The target was a DUF2087 domain-containing protein from Micrococcales. Its site was a largely helical surface bordered by strand and loop residues.

Target sequence: MAPSDPGGLHWRRVLATLGNSHARTAYAQILLGAGLPELLPGVKEQQRSRALAALLASGLVEQRTPGGLVASETVFRELLAQQPRQPQTGPDRFLRLGRIVNYPANRAERRRLLERIAGEIAAPGEQLTEQQVNERLLDYADDVVLLRRYLVDFGLLQRTRSGSSYCLPPD

Starting antibody Fv: VH: EVQLVQSGAEVKKPGASVKVSCKASGYTFTNSDMHWVRQAPGQGLEWMGRIDPDDGNTNYAQKFQGRVTMTRDTSISTAYMELSRLRSDDTAVYYCARFYSMYWGQGTLVTVSS VL: QSVLTQPPSVSEAPRQRVTISCSGSSSNFGDNLVHWYQQLPGKAPKLLIYYNFFRAAGVSDRFSGSKSGTSASLAISGLQSEDEADYYCAADDFDLGTGVFGGGTKLTVL

Predicted complex (target, then binder):
């Protein structure tokens, strides 16, 4: 889900809310059955109101009908459903947090992984120095030299005739 | 019981200033912001600003920036709103309120006339 | 600066249900708490609903509030002639530290 989707449940909002100590404390109190008069004793009204607003806006807390607060029983399941597990057959099988865990032994699978990386690090027509390529490849692997060599060996990145730069191959 | 008691009605000339007081009782004065709201005859409610009585921090509606000053005296649990360079369209009832509650002052009529 | 938009007037027959809308102009409206006030002619405003949906003490359960990410609503069921009044939504903008009122809605009970 895009970070700027104001109509959807958003995991960044949930984490930011729980990062605030007043909101986190109020959330725990609501989990234990506290009602509005019992929230955040000794905290100024503005701070209590802000914490409650954040809990409601994030979806962590909902209205209990009639008139009350309840922690959502489904918010975390709903957030997990927005990011379903990737199929084991795609390039993501070989990535963890966007970084290569291992290279596929199967050449076709390796090519698909490398194609994705090539398309992510360079635009059509872009000329890159070796240093620029290495810097962009650091997002994917510790051994950037190996990764760059694979991209060249698979024909997914070309070293120019001058030897000074790299580019994507023509269509 | 929570009470907000405001100073009495005032008649002022254009260009003058008015200072309305609001004495709070029945709760811890420094725990809640005090808001000021006005209503001109036949018009809707208009939020003017707020003050945190604990540290004196204020926020004002842009319309009143430069003309309004909100202060408080915690020793007597009293908030103040001063509006300067009065114009005839400042004629209104001025309320102090705890914005998230049923507790509003009784209102102070300020009449600005030449 | 935040603006809250309400219809200028609504009307409905006795014993029916009416809904008064309130929409915010700012992108952070979903993060704000909305409150509702009733103002009878010649009277000071009276809090009906606070924090989106809590009824104030002494307020009939015929009044209810709700809020989505794009708007808030006050619903009044079982309309009575005594419900004829002006109704205001209000919000706190926690990012700006300011409050705001809607323009008000005049309810007429036919």
């Amino acid at each position: 889900m895009a970070p700027s989707d104001p109509g959807g449940l958003h995991w960044r909002r949930v984490l930011a809310t729980l990062g605030n100590s007043h909101a986190r404390t109020a959330y725990a109190q609501i989990l234990l059955g506290a009602g509005l008069p019992e929230l955040l004793p000794g905290v100024k009204e503005q701070q209590r109101s802000r914490a409650l607003a954040a809990l409601l806006a994030s979806g962590l807390v909902e209205q209990r009908t009639p008139g009350g607060l309840v922690a959502s029983e489904t918010v975390f399941r709903e957030l997990l459903a927005q990011q379903p597990r990737q199929p084991q057959t795609g390039p993501d099988r070989f990535l963890r947090l966007g970084r290569i865990v291992n290279y596929p032994a199967n050449r076709a699978e390796r090519r698909r992984l490398l194609e994705r990386i090539a398309g992510e690090i360079a635009a059509p027509g872009e000329q890159l120095t070796e240093q620029q390529v290495n810097e962009r490849l650091l997002d994917y692997a510790d051994d950037v030299v190996l990764l760059r060599r694979y991209l060249v060996d698979f024909g997914l990145l070309q070293r120019t005739r001058s030897g000074s730069s790299y580019c994507l191959p023509p269509d | 019981e929570v009470q907000l008691v405001q100073s009495g009605a005032e008649v002022k000339k254009p260009g003058a200033s008015v200072k309305v007081s609001c004495k709070a009782s029945g709760y811890t004065f420094t725990n809640s912001d005090m808001h000021w709201v006005r209503q001109a005859p036949g018009q809707g409610l208009e939020w003017m600003g707020r003050i945190d009585p604990d540290d004196g921090n204020t926020n004002y509606a842009q319309k009143f920036q430069g003309r309004v000053t909100m202060t408080r005296d915690t020793s007597i649990s009293t908030a103040y709103m001063e509006l300067s360079r009065l114009r005839s369209d400042d004629t209104a009832v001025y309320y102090c309120a705890r914005f998230y509650s049923m507790y509003w002052g009784q209102g102070t009529l300020v009449t600005v006339s030449s | 600066q935040s603006v809250l938009t309400q219809p200028p007037s609504v009307s409905e027959a006795p014993r029916q249900r009416v809904t008064i809308s309130c929409s915010g102009s700012s992108s952070n409206f979903g993060d704000n708490l909305v409150h509702w006030y009733q103002q009878l002619p010649g009277k000071a405003p009276k809090l009906l609903i606070y924090y989106n949906f809590f009824r104030a003490a002494g307020v009939s359960d015929r009044f209810s509030g709700s809020k989505s990410g794009t708007s808030a609503s006050l619903a009044i069921s079982g309309l009575q002639s005594e419900d004829e009044a002006d109704y205001y939504c209000a919000a706190d903008d926690f990012d700006l530290g300011t409050g705001v009122f809607g323009g008000g809605t005049k309810l007429t009970v036919l």

All structures and outcomes came from computation, and no affinity was measured. Numbering is sequential along each chain. Antibody residues are marked heavy or light, and unmarked residues belong to the target. Each variant was compared with the template, the best design at that point.

The first variant combined heavy D54Y, light F54A and light F94I. Heavy D54 had formed a salt bridge with K44, light F54 had covered L36, G68 and L69, and light F94 had lain against S49, R50 and A53. Predicted affinity fell sharply, and no reliable binding mode emerged. Losing a charge pair and two aromatic surfaces together was a plausible cause.

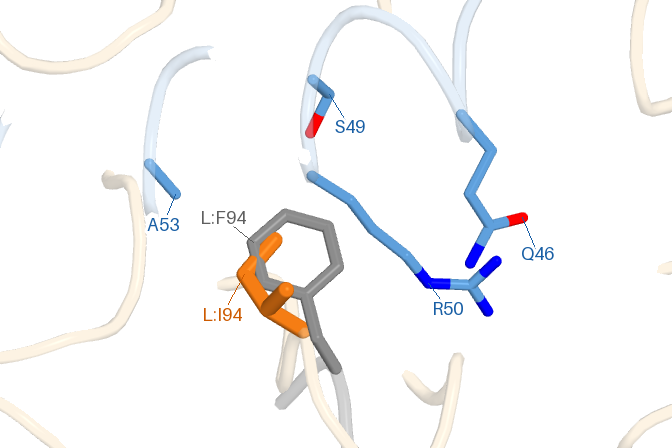
Light F94I near Q46, S49, R50 and A53, with the old side chain gray, the new one orange and target residues blue. Each close-up shows one of several predicted models, with close polar atoms joined by dashes; the text goes by what most predictions agree on, which may be fewer bonds.

Heavy N31K, heavy D54W and light L33F came next. The original residues had supplied, respectively, a backbone hydrogen bond to E45, a salt bridge to K44, and packing against S49 and A53. The set was computed to be strongly unfavorable. The antibody could not be placed with confidence, perhaps because of the lost charge or the added bulk.

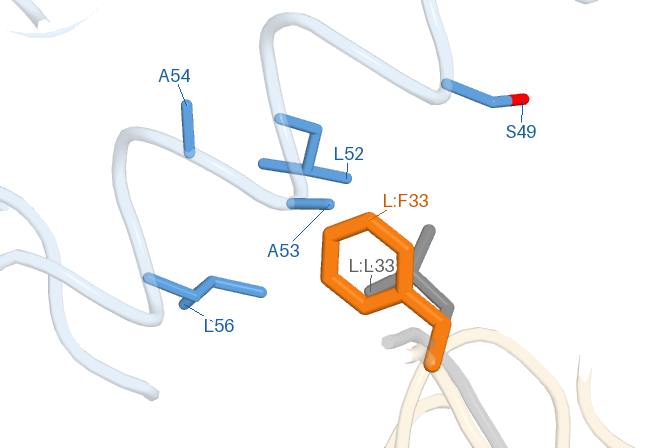
Light L33F, overlaid on the template's pose, near S49, L52 and A53.

Heavy D33S and light L33Y replaced an aspartate touching Q46 and the leucine against S49 and A53. This variant greatly underperformed in silico and gave no dependable pose. A tyrosine ring may have been too large to sit against the helix, although its effect was not isolated.

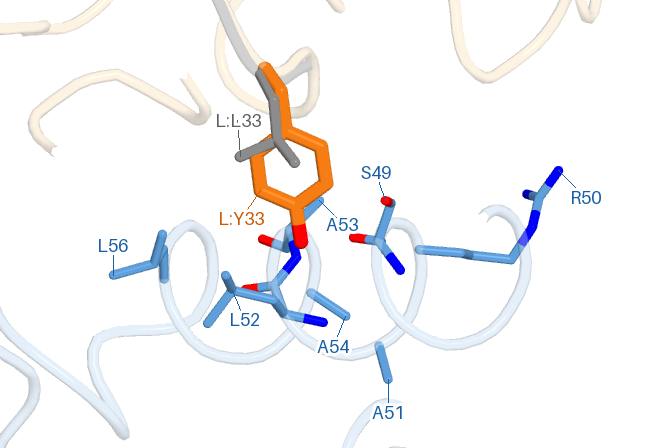
Light L33Y, overlaid on the template's pose, near S49, A53 and L56.

Heavy Y100P altered a residue resting on E45 and S49, while light N32M and light G97D altered positions without stable target contacts. Predicted affinity increased, and this variant became the template. The proline kept contact with E45, the methionine made no lasting contact, and light D97 formed a salt bridge with R50. That new charge pair offered the simplest explanation, though the other substitutions could have contributed.

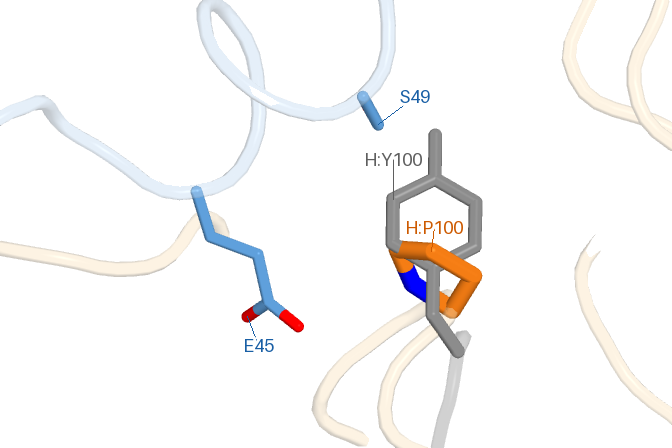
Heavy Y100P beside E45 and S49.

Heavy F99Y was then paired with light G30A. The phenylalanine had made no persistent contact, and the glycine had only grazed A57. The pair was predicted to stabilize the complex and was carried into the template. Heavy Y99 packed against E45, Q46 and S49 and hydrogen-bonded to S49, while light A30 remained marginal. Heavy D33 gained packing and a hydrogen bond with Q46, and E45 exchanged its bonds to heavy S32 and heavy R98 for one to light Y51. The added hydroxyl may have anchored the ring against this polar stretch of helix.

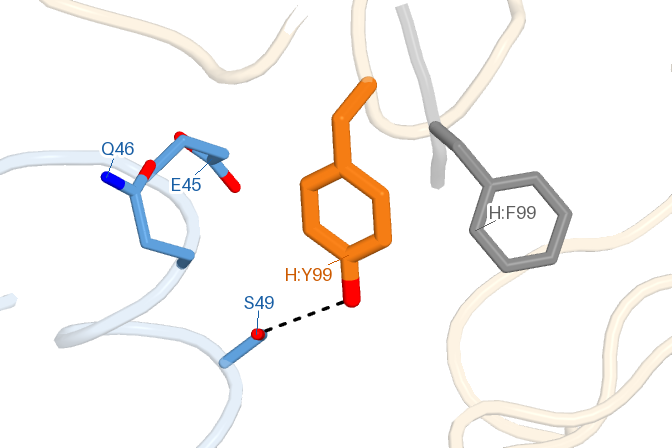
Heavy F99Y beside E45, Q46 and S49.

The next variant carried heavy D33T and light L33Y, replacing the aspartate now hydrogen-bonded to Q46 and the leucine on S49 and A53. Predicted affinity decreased steeply, with no trustworthy pose. Crowding by the tyrosine and disrupted bonding to Q46 were both possible reasons.

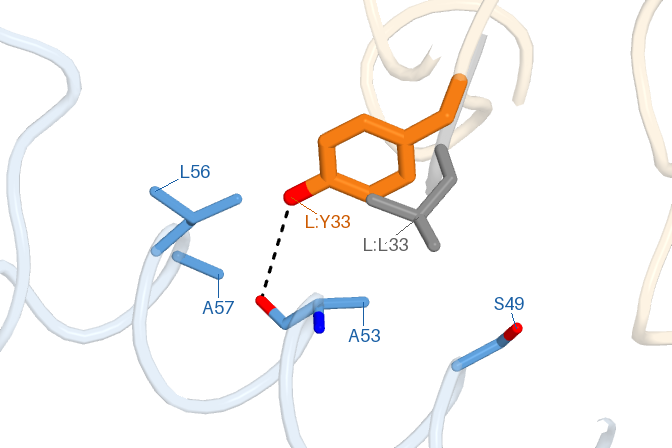
Light L33Y with S49, A53, L56 and A57.

Heavy S32R, light L33I and light Y51W were introduced together. The serine had brushed E45 and Q46, the leucine had met S49 and A53, and the tyrosine had contacted L36, S49 and L52 while bonding to E45. The combination was predicted to destabilize the complex severely. Without a credible pose, poor fit of the larger or differently branched side chains remained a conjecture.

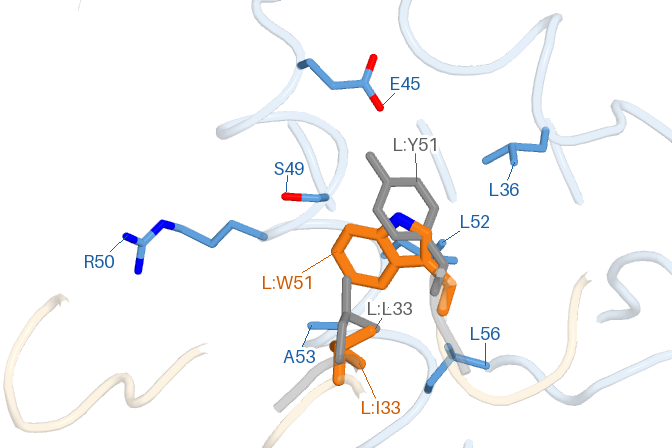
Light Y51W and light L33I, overlaid on the template's pose, near L36, E45, S49 and A53.

Heavy N31L, heavy Y99S and light D31A changed, in turn, a backbone partner of E45, the tyrosine spanning E45, Q46 and S49, and the salt-bridge partner of R13. Predicted affinity fell. Heavy L31 retained the backbone bond and added contact with K44, but heavy S99 scarcely reached E45, light A31 only skimmed A53 and A57, and heavy D33 lost contacts with Q46. The missing ring and charge probably outweighed the new packing.

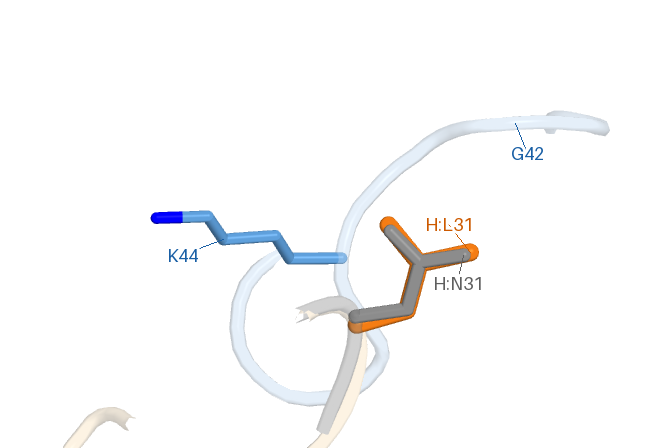
Heavy N31L beside G42 and K44.

Light Y50M and light F53W exchanged a framework tyrosine on L36 and a phenylalanine against L56, Q63 and L69. The result was computed to be highly unfavorable. The methionine held no steady contact, and the tryptophan hydrogen-bonded to Q63 and lay over G67 and G68, away from the leucines. Reduced hydrophobic packing was the likely cost.

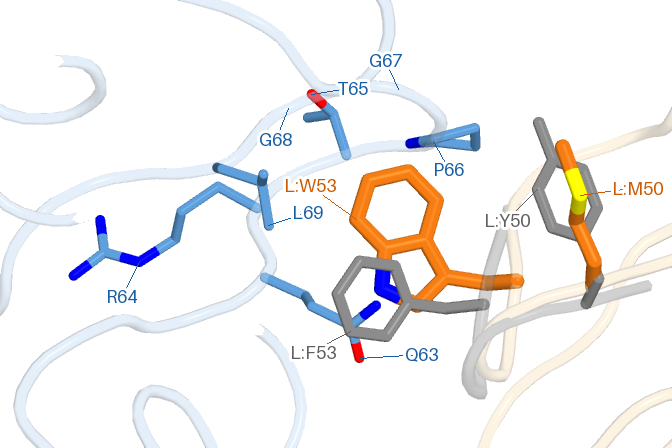
Light F53W and light Y50M with Q63, G67, G68 and L69.

Another variant combined heavy D33S, light L33D and light Y50L, at positions that had engaged Q46, the S49 and A53 surface, and L36, respectively. It underperformed by a wide margin in silico, leaving its contacts uncertain. Burying a carboxylate where leucine had packed would be costly, which may have been part of the reason.

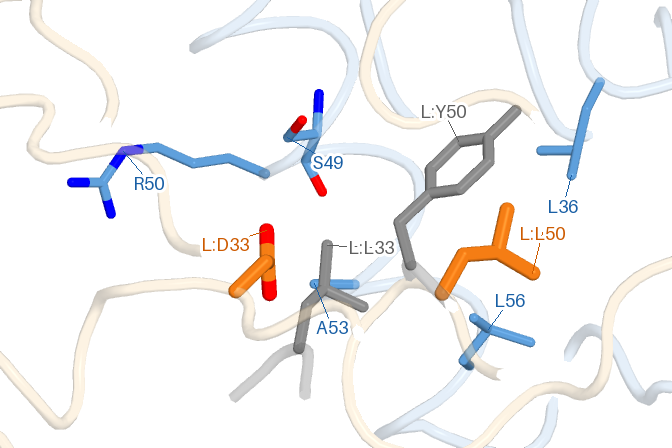
Light L33D and light Y50L with L36, S49 and A53.

Light L33V and light F53S shortened the leucine on S49 and A53 and the phenylalanine on L56, Q63 and L69. A large decrease in predicted affinity followed. The valine reached only A53, and the serine only hydrogen-bonded to Q63. New hydrogen bonds here and from light Y51 apparently could not replace the lost nonpolar surface.

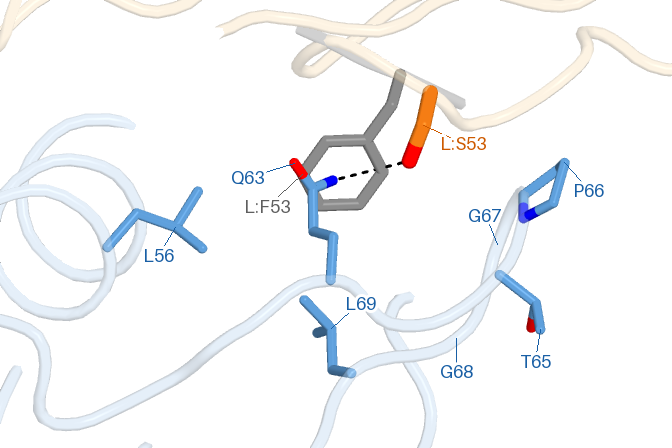
Light F53S near L56, Q63 and L69.

Heavy T30D, heavy D52N and light Y51Q were tested next. The threonine had grazed K44, the aspartate had bonded to K44 and Q46, and the tyrosine had engaged L36, E45, S49 and L52. These substitutions were predicted to destabilize the complex greatly. Heavy D30 found no stable partner, heavy N52 lost the salt bridge, and light Q51 touched L52 and bonded to S49 but left L36 and E45. Both neutralization and removal of the ring could have mattered.

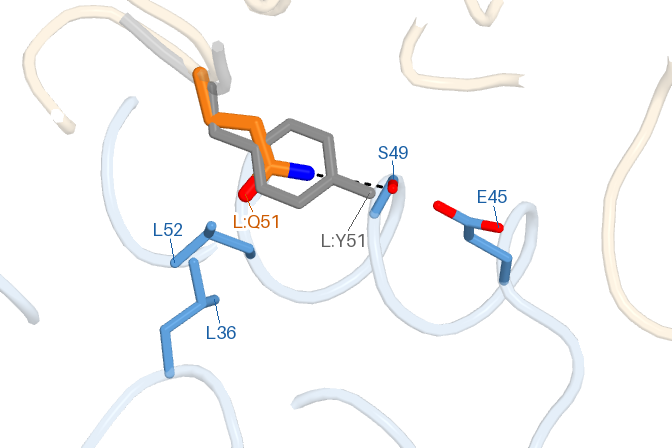
Light Y51Q near L36, E45, S49 and L52.

Heavy Y99F removed the hydroxyl from the tyrosine bonded to S49, while light F53W enlarged the ring against L56, Q63 and L69. The variant underperformed in silico. Heavy F99 made only glancing contact with E45, and the hydrogen bonds gained earlier by heavy D33 and light Y51 disappeared. Light W53 kept L56 and Q63 but traded L69 for G67. This reversal supported an organizing role for the hydroxyl without isolating it.

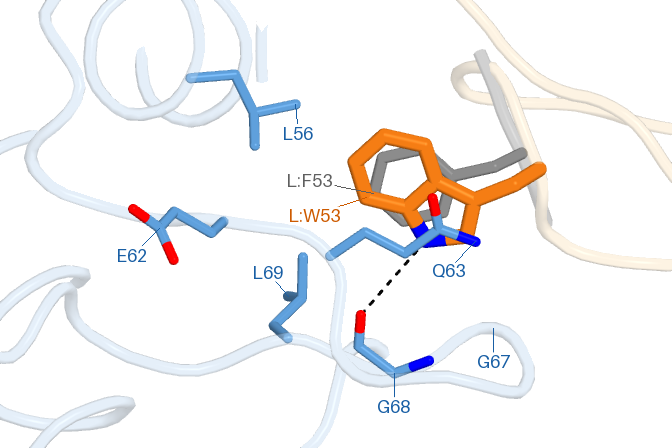
Light F53W near L56, Q63, G67 and L69.

Heavy T30Y, light Y51S and light F53Y changed the threonine near K44, the tyrosine on L36, S49 and L52, and the phenylalanine on L56, Q63 and L69. Predicted affinity fell far below the template's. Heavy Y30 stayed peripheral, light S51 hardly reached L52, and light Y53 kept only Q63. Serine was probably too small, and the new hydroxyl on light Y53 may have suited the leucines poorly.

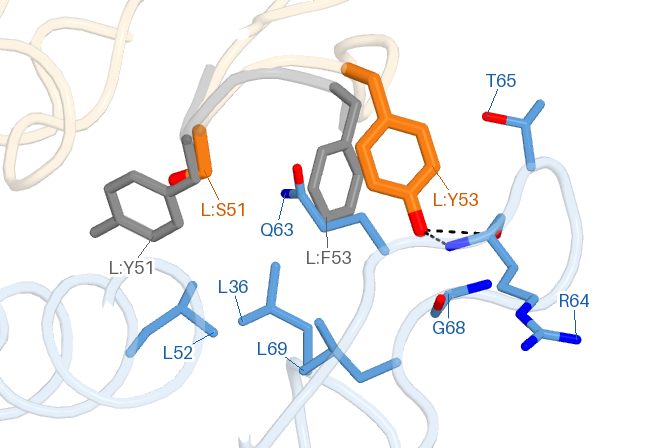
Light F53Y and light Y51S with L36, L52, Q63 and L69.

Heavy P100K and light N52L, at positions loosely touching E45 and L56, respectively, accompanied light Y51H at the tyrosine linking L36, E45, S49 and L52. The set was computed to be very unfavorable. The lysine made no stable contact, the leucine remained marginal, and the histidine kept only L36 and L52. Heavy D33 and heavy Y99 also lost hydrogen bonds, suggesting a disturbed polar network along the helix.

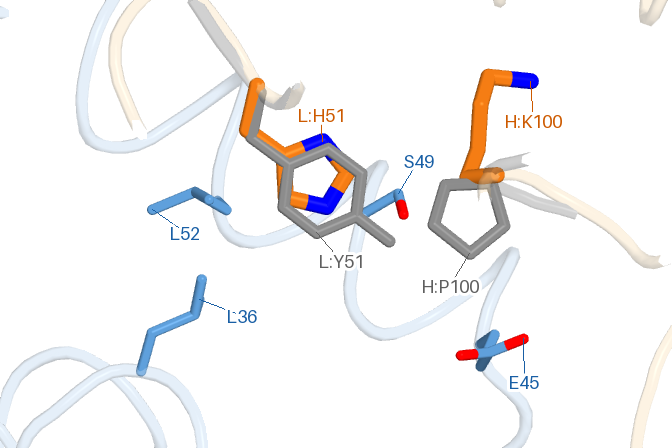
Light Y51H and heavy P100K with L36, E45, S49 and L52.

Heavy T30A and light F54Y replaced the threonine grazing K44 and the phenylalanine covering L36, G68 and L69. Predicted affinity decreased sharply. The alanine still grazed K44, whereas light Y54 contacted L36 and G67, light F53 lost L56, and heavy D33 lost a hydrogen bond to Q46. The hydroxyl may have displaced the adjacent rings from their hydrophobic patch.

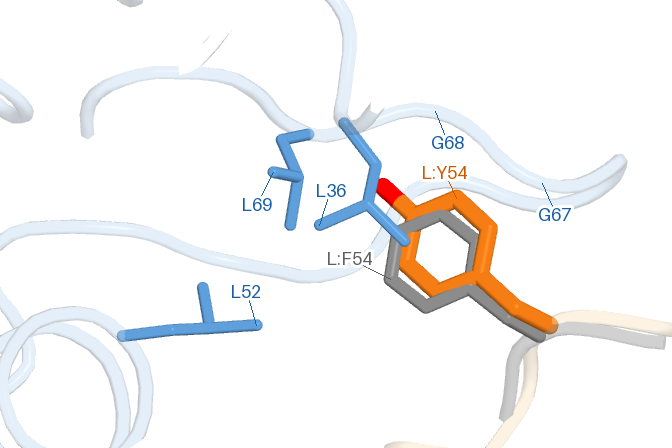
Light F54Y near L36, G67, G68 and L69.

The best design was the fifth variant, carrying heavy F99Y and Y100P and light G30A, N32M and G97D. It far outperformed the starting antibody in silico, and its interface was predicted with confidence.

Final sequence: VH: EVQLVQSGAEVKKPGASVKVSCKASGYTFTNSDMHWVRQAPGQGLEWMGRIDPDDGNTNYAQKFQGRVTMTRDTSISTAYMELSRLRSDDTAVYYCARYPSMYWGQGTLVTVSS VL: QSVLTQPPSVSEAPRQRVTISCSGSSSNFADMLVHWYQQLPGKAPKLLIYYNFFRAAGVSDRFSGSKSGTSASLAISGLQSEDEADYYCAADDFDLDTGVFGGGTKLTVL

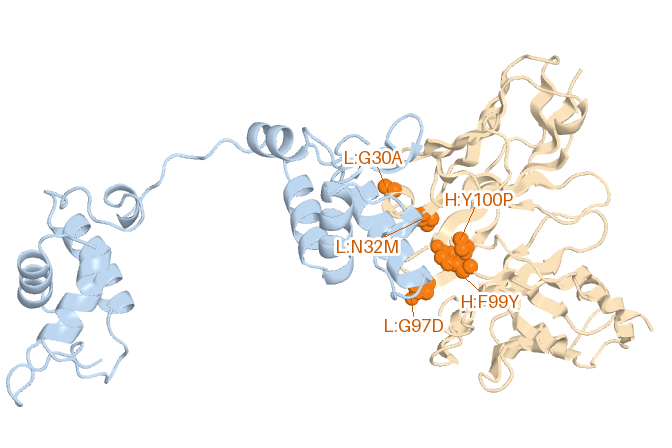
The final complex, with the target pale blue, the antibody pale orange and side chains differing from the start as orange spheres.

Overall, the predictions favored acidic partners for the target's basic residues: heavy D52 and D54 for K44, light D31 for R13, and light D97 for R50. Along the helix, they favored hydrogen bonding from heavy Y99, heavy D33, light Y51 and the heavy N31 backbone, with packing from leucine at light 33 and phenylalanine at light 94. The hydrophobic surface of L36, L52, L56 and L69 was best matched by tyrosines at light 50 and 51 and phenylalanines at light 53 and 54. The predictions argued against neutralizing those acids, replacing light L33, or shrinking, enlarging or adding polarity to the light-chain rings. Because substitutions were always made in groups, each positional preference remained an inference.